The binder, an antibody Fv, covers a mostly helical surface toward the C-terminus of a type II secretion system chaperone protein, where exposed leucines lie among charged side chains.

Target sequence: MTQIYDASPKELAAMAQRYLRDGILSRATYCYERLMYLGCLRRTGYLRLALVYTKQGKDNAAERVLNRYRAIYKY

Starting design: VH: QVQLQETGGGLVQPGGSMKISCVTSGFDFSKYYSSWVRQSPGKGLEWVAEIMKQSNGGTTYYAPSVKGRFTVSRDDSQNMVYLQMNNLRAEDTGIYYCAQGRLLIQAMIYWGQGTTVTVSS VL: DIVLTQTPLTLPVSPGQRATISCRASQSLSLLLTDFLNWYQQKPGQPPKLLVHAATTLASGVPARFSGSGSGTDFTLTIHPVEPEDFATYYCQQDYLGPPTFGGGTKLEIK

Predicted complex (target, then binder):
């Protein structure tokens, strides 16, 4: 818990992928959202966050992230 | 019943301008992003431009081959999408389709019948 | 830009047989077990019609004789059994990175 709140962007990226691999979607979401807030979420991170939201049934959040992906990286 | 119809195509000289339109009905247009895709015998299907739905900011995107010359727009109150084409070139010749997609699907779900644009001397 | 290469260019088949159409991407289209590859059918004088999205998901109203498969860079559209109304041109398309791009098409012809 404390480690996740103090994690660097590199640590957050590694934690996000580990949580996602382990199926801990809420913690993966936190890491990706934190990376996005810090301006450190990369191209595949946006798509991964959208997929994680979709798995949680959060379609509006997934769409907002996909819209942002198009604006920043896709084109 | 979903319907999409493009209009405004025709013959234009190189360097000329043309505006094409797509009227939609039978679905909630405000929930869809719109794309223009053109088709020619030599190049097949080619994405040209797209405009996001208004609730996603209405952001526009263009293929490199048309950027700076083409402008896509939409009017949700009339269920219309437009493509203004300036400084037209022979390679812009083709059938222009409007297509409607949703970000969650990431595919072009509804397609119009197409309008033919011919750029020739 | 991601290049999509379709083979064959022309596929002669008889009604009742299996048709297999390939699409190869210049880079992987996979993320988290999802593949960002679509298939469209186009009959002469008509616009394209969405058949498959996400490599394997049939669009609404598409008959079960159509199936999409593959992952990464190699994708397949299979039609079995081929019906008379299936003779058309088939296009793969990606909407993963960069401009959306289409394959060159595969024309399914009666043998």
């Amino acid at each position: 818990m404390t480690q996740i709140y103090d994690a660097s962007p590199k640590e957050l990226a590694a934690m996000a992928q580990r949580y996602l691999r382990d199926g801990i979607l809420s913690r993966a979401t936190y890491c990706y959202e934190r990376l996005m807030y810090l301006g450190c979420l990369r191209r595949t991170g946006y798509l991964r966050l959208a997929l994680v939201y979709t798995k949680q049934g959060k379609d509006n959040a997934a769409e907002r992230v996909l819209n942002r992906y198009r604006a920043i990286y896709k084109y | 019943q979903v319907q999409l119809q493009e209009t405004g195509g025709g013959l234009v000289q190189p360097g000329g301008s043309m505006k094409i339109s797509c009227v939609t009905s039978g679905f909630d247009f405000s929930k869809y992003y719109s794309s223009w895709v053109r088709q020619s015998p030599g190049k097949g299907l080619e994405w040209v431009a797209e405009i996001m739905k208004q609730s996603n900011g209405g952001t526009t995107y263009y293929a490199p081959s048309v950027k700076g010359r083409f402008t896509v727009s939409r009017d949700d109150s009339q269920n219309m999408v437009y493509l203004q084409m300036n400084n037209l070139r022979a390679e812009d010749t083709g059938i222009y389709y409007c297509a409607q997609g949703r970000l969650l699907i990431q595919a072009m779900i509804y397609w119009g019948q197409g309008t033919t644009v011919t750029v020739s001397s | 830009d991601i290049v999509l290469t379709q083979t064959p260019l022309t596929l002669p088949v008889s009604p009742g047989q299996r048709a297999t159409i390939s699409c190869r991407a210049s880079q992987s289209l996979s993320l988290l077990l999802t593949d960002f590859l679509n298939w469209y059918q186009q009959k002469p004088g008509q616009p394209p019609k969405l058949l498959v999205h996400a490599a394997t998901t049939l669009a609404s109203g598409v008959p079960a004789r159509f199936s999409g498969s593959g992952s990464g860079t190699d994708f397949t559209l299979t039609i079995h059994p081929v019906e008379p109304e299936d003779f058309a041109t088939y296009y793969c398309q990606q909407d993963y990175l960069g401009p959306p791009t289409f394959g060159g098409g595969t024309k399914l012809e009666i043998k």

The prefixes H: and L: mark the binder's heavy and light chains, each numbered sequentially, and unprefixed residues belong to the target. Nothing is measured in the lab: structures and outcomes alike come from computational prediction.

At the start, CDR-L1 lies over Leu47, Arg48 and Leu51, while CDR-H3 covers the helix from Asp59 to Arg70. Salt bridges join H:Lys53 to Glu63, H:Glu50 to Arg70, and L:Asp95 to Arg70 and Lys74. The terminal Tyr75 rests against H:Trp47 and H:Tyr61. This design is the first running best.

## Design 1

Tyrosine in place of H:Asn56, with serine in place of L:Gly98, gives about the same predicted affinity. In CDR-H2, the asparagine contacts only Asn67; the larger tyrosine also lies along Glu63 and Arg64 and hydrogen-bonds to both. In CDR-L3, serine keeps the backbone-to-backbone hydrogen bond with Lys74 and touches Tyr75. Elsewhere, H:Arg102 gains a salt bridge to Glu63 and H:Gln106 a hydrogen bond to Lys74, but H:Met52 and H:Tyr61 leave Arg70. Gains and losses may cancel, and neither edit is kept.

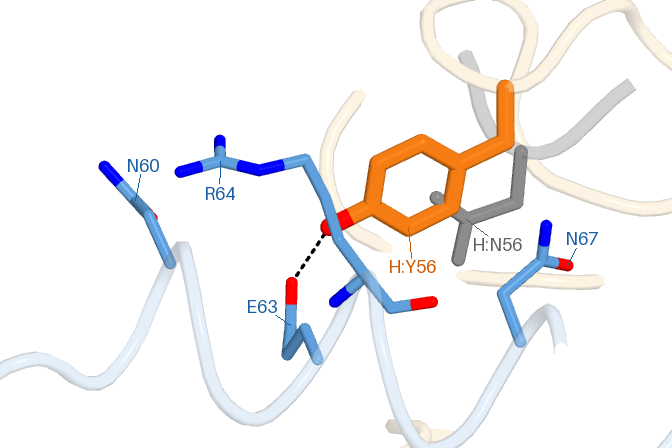
Tyrosine in place of H:Asn56 beside Glu63, Arg64 and Asn67, with the old side chain gray, the new one orange and target residues blue. In every panel, a dashed line is a polar contact in that particular model; a bond that most other predictions lack is treated as absent in the text.

## Design 2

Against the running best, tyrosine in place of H:Asn56 with histidine in place of H:Leu104 likely loses on binding. The variant cannot be placed reliably, so its contacts are unknown. Since the tyrosine is tolerated in design 1, suspicion falls on the histidine, a polar ring replacing a CDR-H3 leucine that fits against Asp59, Ala62 and Glu63.

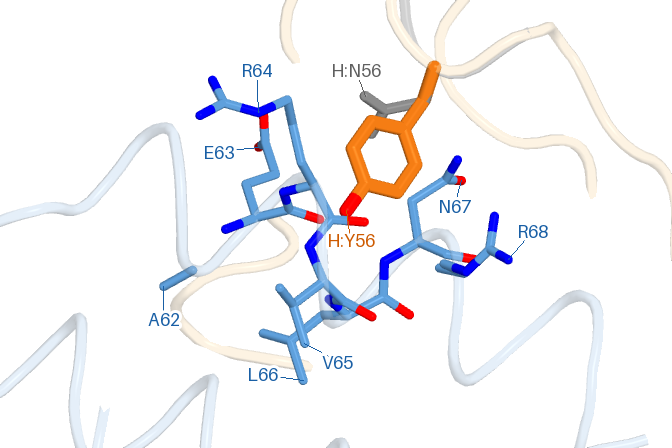
Tyrosine in place of H:Asn56, overlaid on the earlier pose near Glu63, Arg64 and Asn67.

## Design 3

With leucine in place of H:Asn56 and leucine in place of L:Pro100, the target is predicted to be bound better than by the running best. H:Leu56 retains the backbone hydrogen bond to Asn67 and extends over Glu63 and Arg64, whose aliphatic stems can suit a nonpolar neighbor. In CDR-L3, the proline rests on Tyr75, whereas L:Leu100 only grazes Tyr75 and Arg70.

The H:Arg102–Glu63 and H:Gln106–Lys74 bonds appear again, but they also form in design 1 and so hardly explain the gain alone. Credit cannot be divided between the edits, and both enter the new running best.

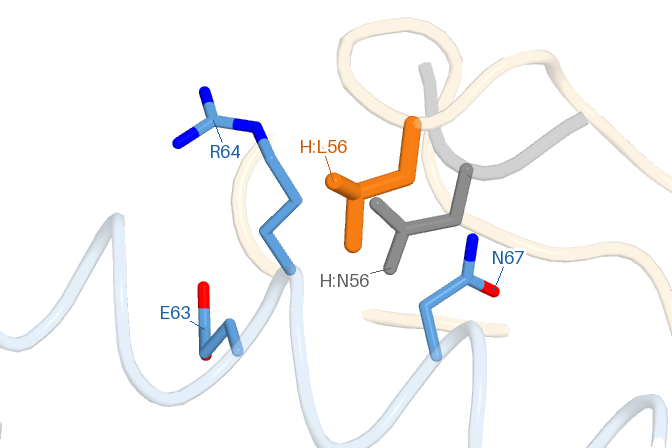
Leucine in place of H:Asn56 beside Glu63, Arg64 and Asn67.

## Design 4

For the variant with phenylalanine in place of both H:Leu104 and L:Tyr96, we expect binding to be much weaker than the running best's. No dependable complex emerges. A rigid ring at H:104 may be too bulky for the site beside Ala62. L:Tyr96, in CDR-L3, lies against Arg43 and makes a backbone hydrogen bond to it; phenylalanine removes only the hydroxyl, but its share of the loss is unknown.

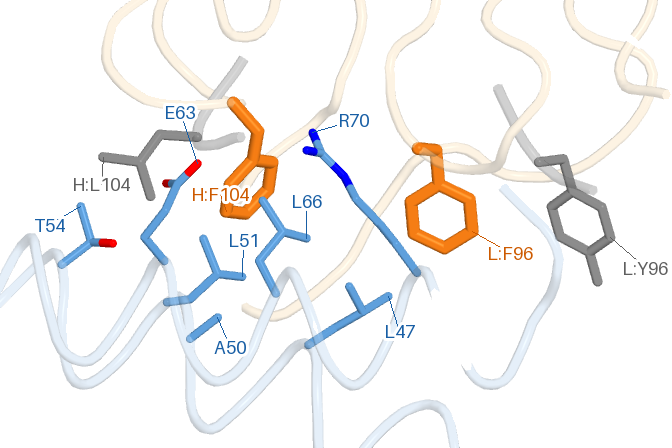
Phenylalanine in place of H:Leu104 and L:Tyr96, with Leu47, Leu51, Glu63, Leu66 and Arg70.

## Design 5

Arginine in place of H:Glu50, with valine in place of H:Leu104, leaves a far weaker binder in the prediction. The pose is uncertain. H:Glu50, in CDR-H2, forms a salt bridge with Arg70 and a hydrogen bond with Tyr75, so arginine would bring like charges together. Valine is shorter than leucine and may also fall short of the helix at Ala62.

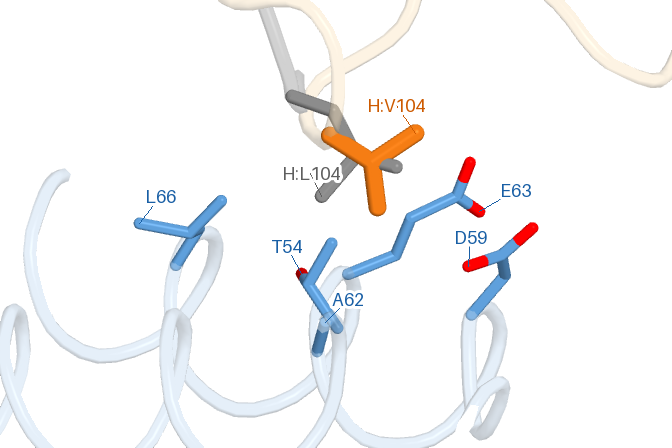
Valine in place of H:Leu104 near Asp59, Ala62 and Glu63.

## Design 6

Computationally, the binder carrying isoleucine in place of H:Glu50 and glutamate in place of L:Leu32 binds far less well than the running best. Its position on the target is unresolved. Isoleucine can reproduce neither polar bond of H:Glu50. L:Leu32, in CDR-L1, covers Thr44, Leu47 and Arg48, and although glutamate might pair with the arginine, it would put charge against the leucine. Either edit could be responsible.

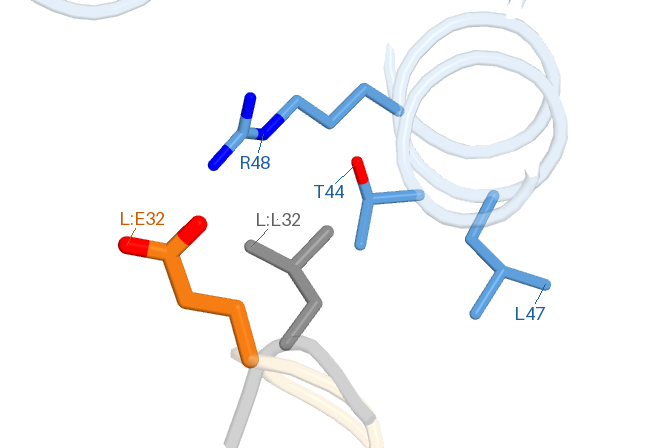
Glutamate in place of L:Leu32, overlaid on the earlier pose near Thr44, Leu47 and Arg48.

## Design 7

Methionine in place of H:Glu50 gives a large loss of predicted affinity. No reliable pose remains, and here one edit suffices. Methionine roughly matches glutamate in length and flexibility but has no carboxylate, which suggests that the bonds to Arg70 and Tyr75 matter more than filling the space.

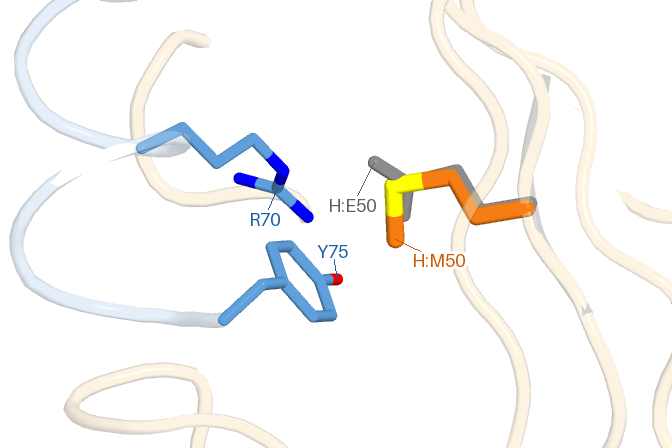
Methionine in place of H:Glu50, overlaid on the earlier pose near Arg70 and Tyr75.

## Design 8

Against the running best, proline in place of H:Leu56 with valine in place of L:Leu97 likely loses heavily on binding. The model finds no convincing arrangement. Proline lacks an amide hydrogen and restricts the backbone, so it could disturb both the hydrogen bond to Asn67 and the cover over Glu63 and Arg64. L:Leu97, in CDR-L3, merely brushes Tyr73 and Lys74, though valine could still reshape its loop.

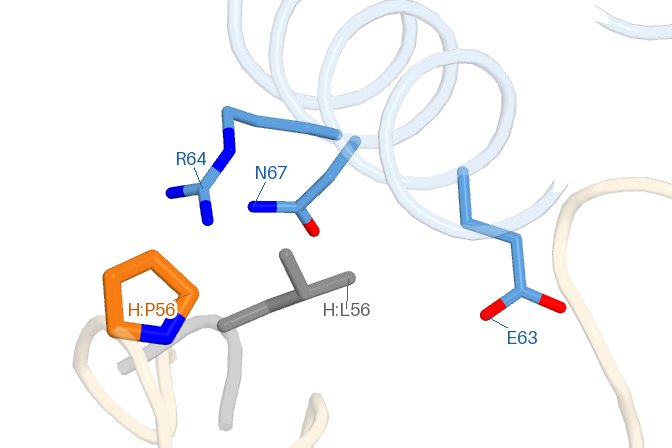
Proline in place of H:Leu56 near Glu63, Arg64 and Asn67.

## Design 9

With tryptophan in place of H:Glu50 and serine in place of H:Leu104, the target is predicted to be bound much worse than by the running best. The new contacts cannot be determined. Tryptophan removes the charge partner of Arg70 and adds considerable bulk, while serine gives up most of the nonpolar surface facing Ala62. Given design 7, losing the carboxylate may be enough.

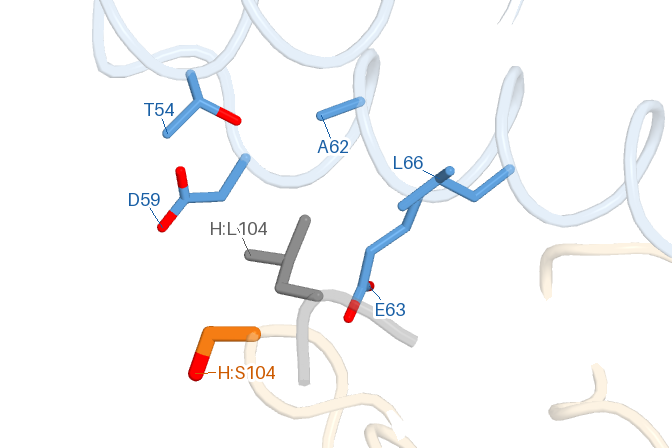
Serine in place of H:Leu104, overlaid on the earlier pose near Asp59, Ala62 and Glu63.

## Design 10

For the variant with aspartate in place of H:Tyr33 and phenylalanine in place of L:Leu97, we expect binding to be far weaker than the running best's. It settles into no credible pose. H:Tyr33, in CDR-H1, has only marginal contact with Arg70, and L:Leu97 is similarly peripheral, so the old contacts do not explain a loss this large.

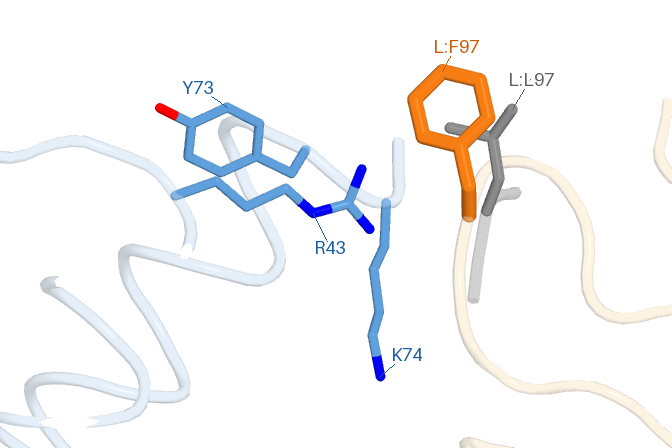
Phenylalanine in place of L:Leu97, overlaid on the earlier pose near Arg43, Tyr73 and Lys74.

## Design 11

Threonine in place of H:Glu50, with tyrosine in place of H:Leu103, leaves a binder predicted to be much weaker. Its placement is unreliable. Threonine can form hydrogen bonds, but it is short and uncharged, a poor substitute opposite Arg70. H:Leu103, in CDR-H3, nestles against Glu63, Leu66 and Asn67, where tyrosine might be crowded; its effect cannot be separated from the threonine's.

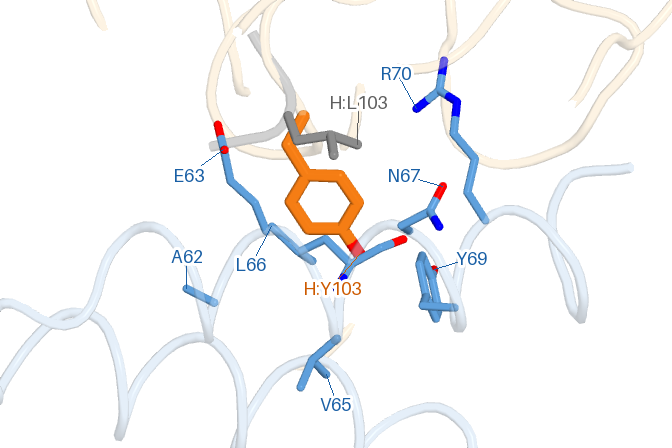
Tyrosine in place of H:Leu103, overlaid on the earlier pose near Glu63, Leu66 and Asn67.

## Design 12

Computationally, the binder carrying alanine in place of H:Leu103 and leucine in place of L:Tyr96 compares very unfavorably with the running best. No trustworthy interface results. Alanine would leave a gap over Leu66, and leucine removes the aromatic ring from the residue facing Arg43. Lost packing at either site is a plausible cause.

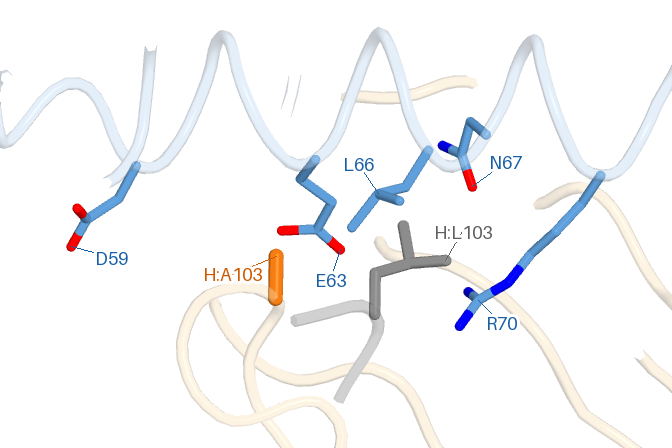
Alanine in place of H:Leu103 near Glu63, Leu66 and Asn67.

## Design 13

Proline in place of both L:Gly98 and L:Leu100 gives a loss of predicted affinity. The binder shifts on the target. L:Pro98 meets Tyr69, Arg70 and Tyr73 and forms a backbone hydrogen bond to Tyr75, but the glycine's backbone bond with Lys74 is gone. L:Pro100, the starting residue restored, makes no lasting contact. The H:Glu50–Tyr75, H:Arg102–Glu63 and H:Gln106–Lys74 bonds also disappear, and added packing around Arg70 apparently does not compensate.

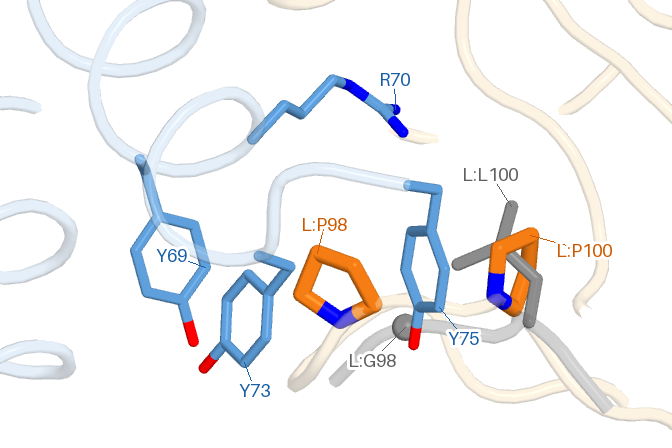
Proline in place of L:Gly98 and L:Leu100 near Tyr69, Arg70, Tyr73 and Tyr75, with the old binder overlaid on the new pose.

## Design 14

Against the running best, threonine in place of H:Tyr33 likely loses on binding by a wide margin. The complex can no longer be modelled with confidence. The tyrosine's faint contact with Arg70 does not account for this, so its ring may instead support the neighboring binding loops. Such a role would also fit design 10.

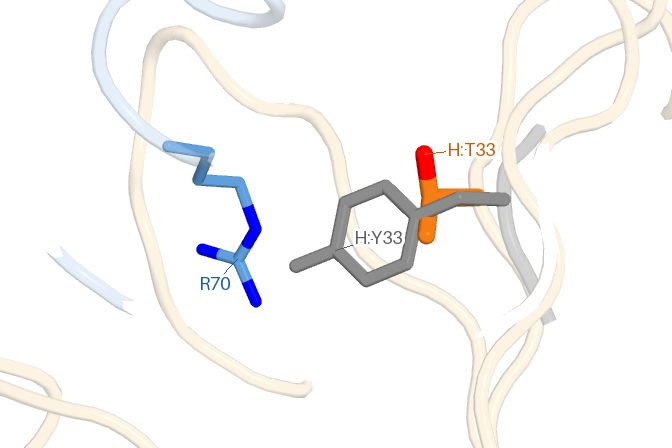
Threonine in place of H:Tyr33 near Arg70.

## Design 15

With glutamate in place of H:Gln106 and glutamine in place of L:Leu97, the target is predicted to be bound far worse than by the running best. The pose is undetermined. H:Gln106, in CDR-H3, hydrogen-bonds to Lys74, so glutamate might seem a natural partner. However, L:Asp95 already pairs with that lysine, and another acid could be repelled or poorly solvated. Replacing the light contacts of L:Leu97 with a polar amide may contribute too.

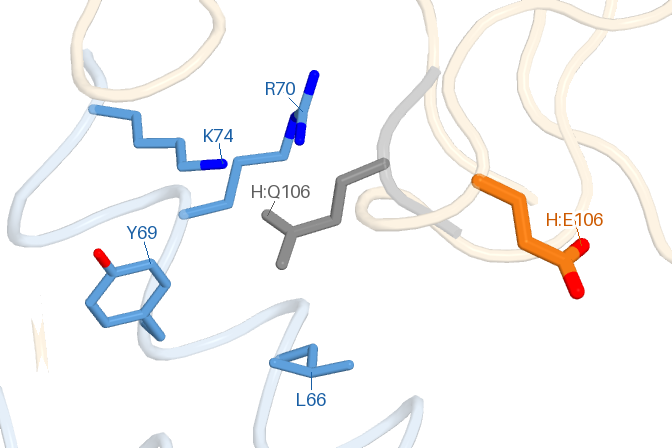
Glutamate in place of H:Gln106, overlaid on the earlier pose near Arg70 and Lys74.

## Design 16

For the variant with glutamate in place of L:Leu97, we expect binding to be stronger than the running best's. Like the leucine, the glutamate only skims Tyr73 and Lys74, and H:Leu104 loses touch with Ala62, so the contacts do not explain the gain. No new salt bridge forms, but an acid at the edge of this basic surface may offer longer-range attraction. This variant becomes the running best.

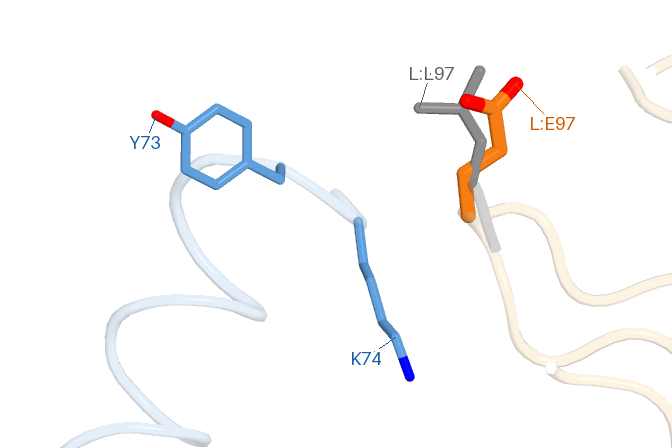
Glutamate in place of L:Leu97 beside Tyr73 and Lys74.

## Design 17

Phenylalanine in place of both L:Leu32 and L:Thr34 leaves a stronger binder in the prediction. L:Phe32 keeps the leucine's contacts with Leu47 and Arg48 and trades Thr44 for Leu51. L:Phe34 reaches Leu47, whereas the threonine has no consistent partner in the running best. The two CDR-L1 rings probably bury this hydrophobic patch more fully, outweighing the loss of the L:Tyr96 backbone hydrogen bond to Arg43. Neither is tested alone, and both join the running best.

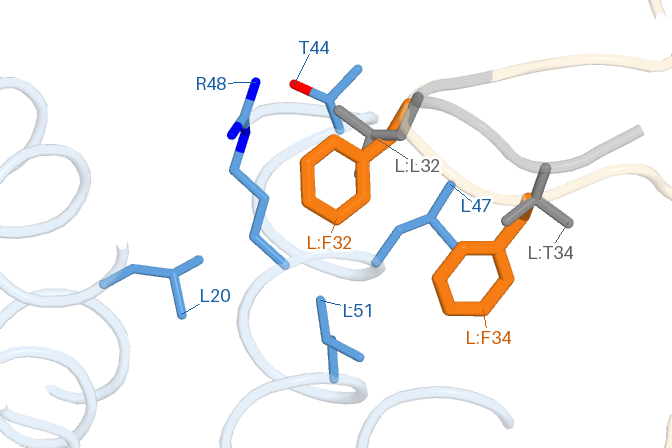
Phenylalanine in place of L:Leu32 and L:Thr34 beside Leu47, Arg48 and Leu51.

## Design 18

Computationally, the binder carrying leucine in place of L:Phe34 and aspartate in place of L:Tyr96 binds less well than the running best. L:Leu34 still touches Leu47, and L:Asp96 exchanges the tyrosine's packing against Arg43 for a salt bridge, while H:Leu103 loses contact with Leu66. An exposed ion pair may be worth less than the aromatic surface given up, although the two edits cannot be separated. Neither is kept.

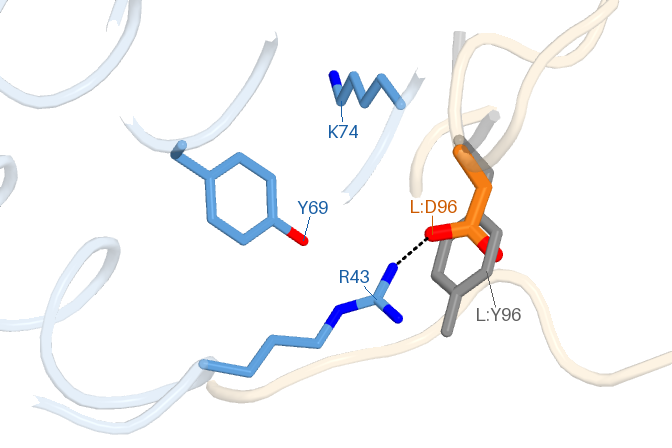
Aspartate in place of L:Tyr96 near Arg43, Tyr69 and Lys74.

## The overall best and the target's preferences

Design 17 is the overall best, with far stronger predicted binding than the start and a confidently modelled interface. It carries H:Leu56, L:Phe32, L:Phe34, L:Glu97 and L:Leu100.

Final design: VH: QVQLQETGGGLVQPGGSMKISCVTSGFDFSKYYSSWVRQSPGKGLEWVAEIMKQSLGGTTYYAPSVKGRFTVSRDDSQNMVYLQMNNLRAEDTGIYYCAQGRLLIQAMIYWGQGTTVTVSS VL: DIVLTQTPLTLPVSPGQRATISCRASQSLSLFLFDFLNWYQQKPGQPPKLLVHAATTLASGVPARFSGSGSGTDFTLTIHPVEPEDFATYYCQQDYEGPLTFGGGTKLEIK

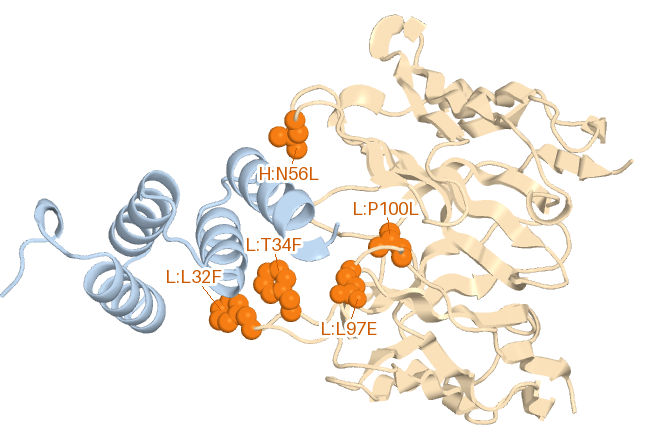
The whole final complex, with the target pale blue, the binder pale orange and side chains that differ from the start as orange spheres.

The predictions favor a charged anchor flanked by nonpolar packing. Arg70 and Tyr75 call for glutamate at H:50, and the aromatic H:Tyr33 matters despite its minimal contact; single edits support both points. The modelled interface also pairs L:Asp95 with Arg70 and Lys74, and H:Lys53 and H:Arg102 with Glu63, although these binder positions are never varied. An acid is favored at L:97, on the rim near Lys74.

On the evidence of paired edits, the Leu47–Leu51 patch prefers aromatic rings at L:32 and L:34, and the helix from Asp59 to Asn67 suits leucines at H:56, H:103 and H:104. Designs also fare best with tyrosine at L:96, glutamine at H:106 and a backbone at L:98 free to bond with Lys74.

The predictions argue against removing the H:50 carboxylate or the H:33 ring and, less certainly, against proline at H:56 or L:98, resizing the CDR-H3 leucines, or adding acids at L:32, L:96 or H:106 simply because a basic target residue is near.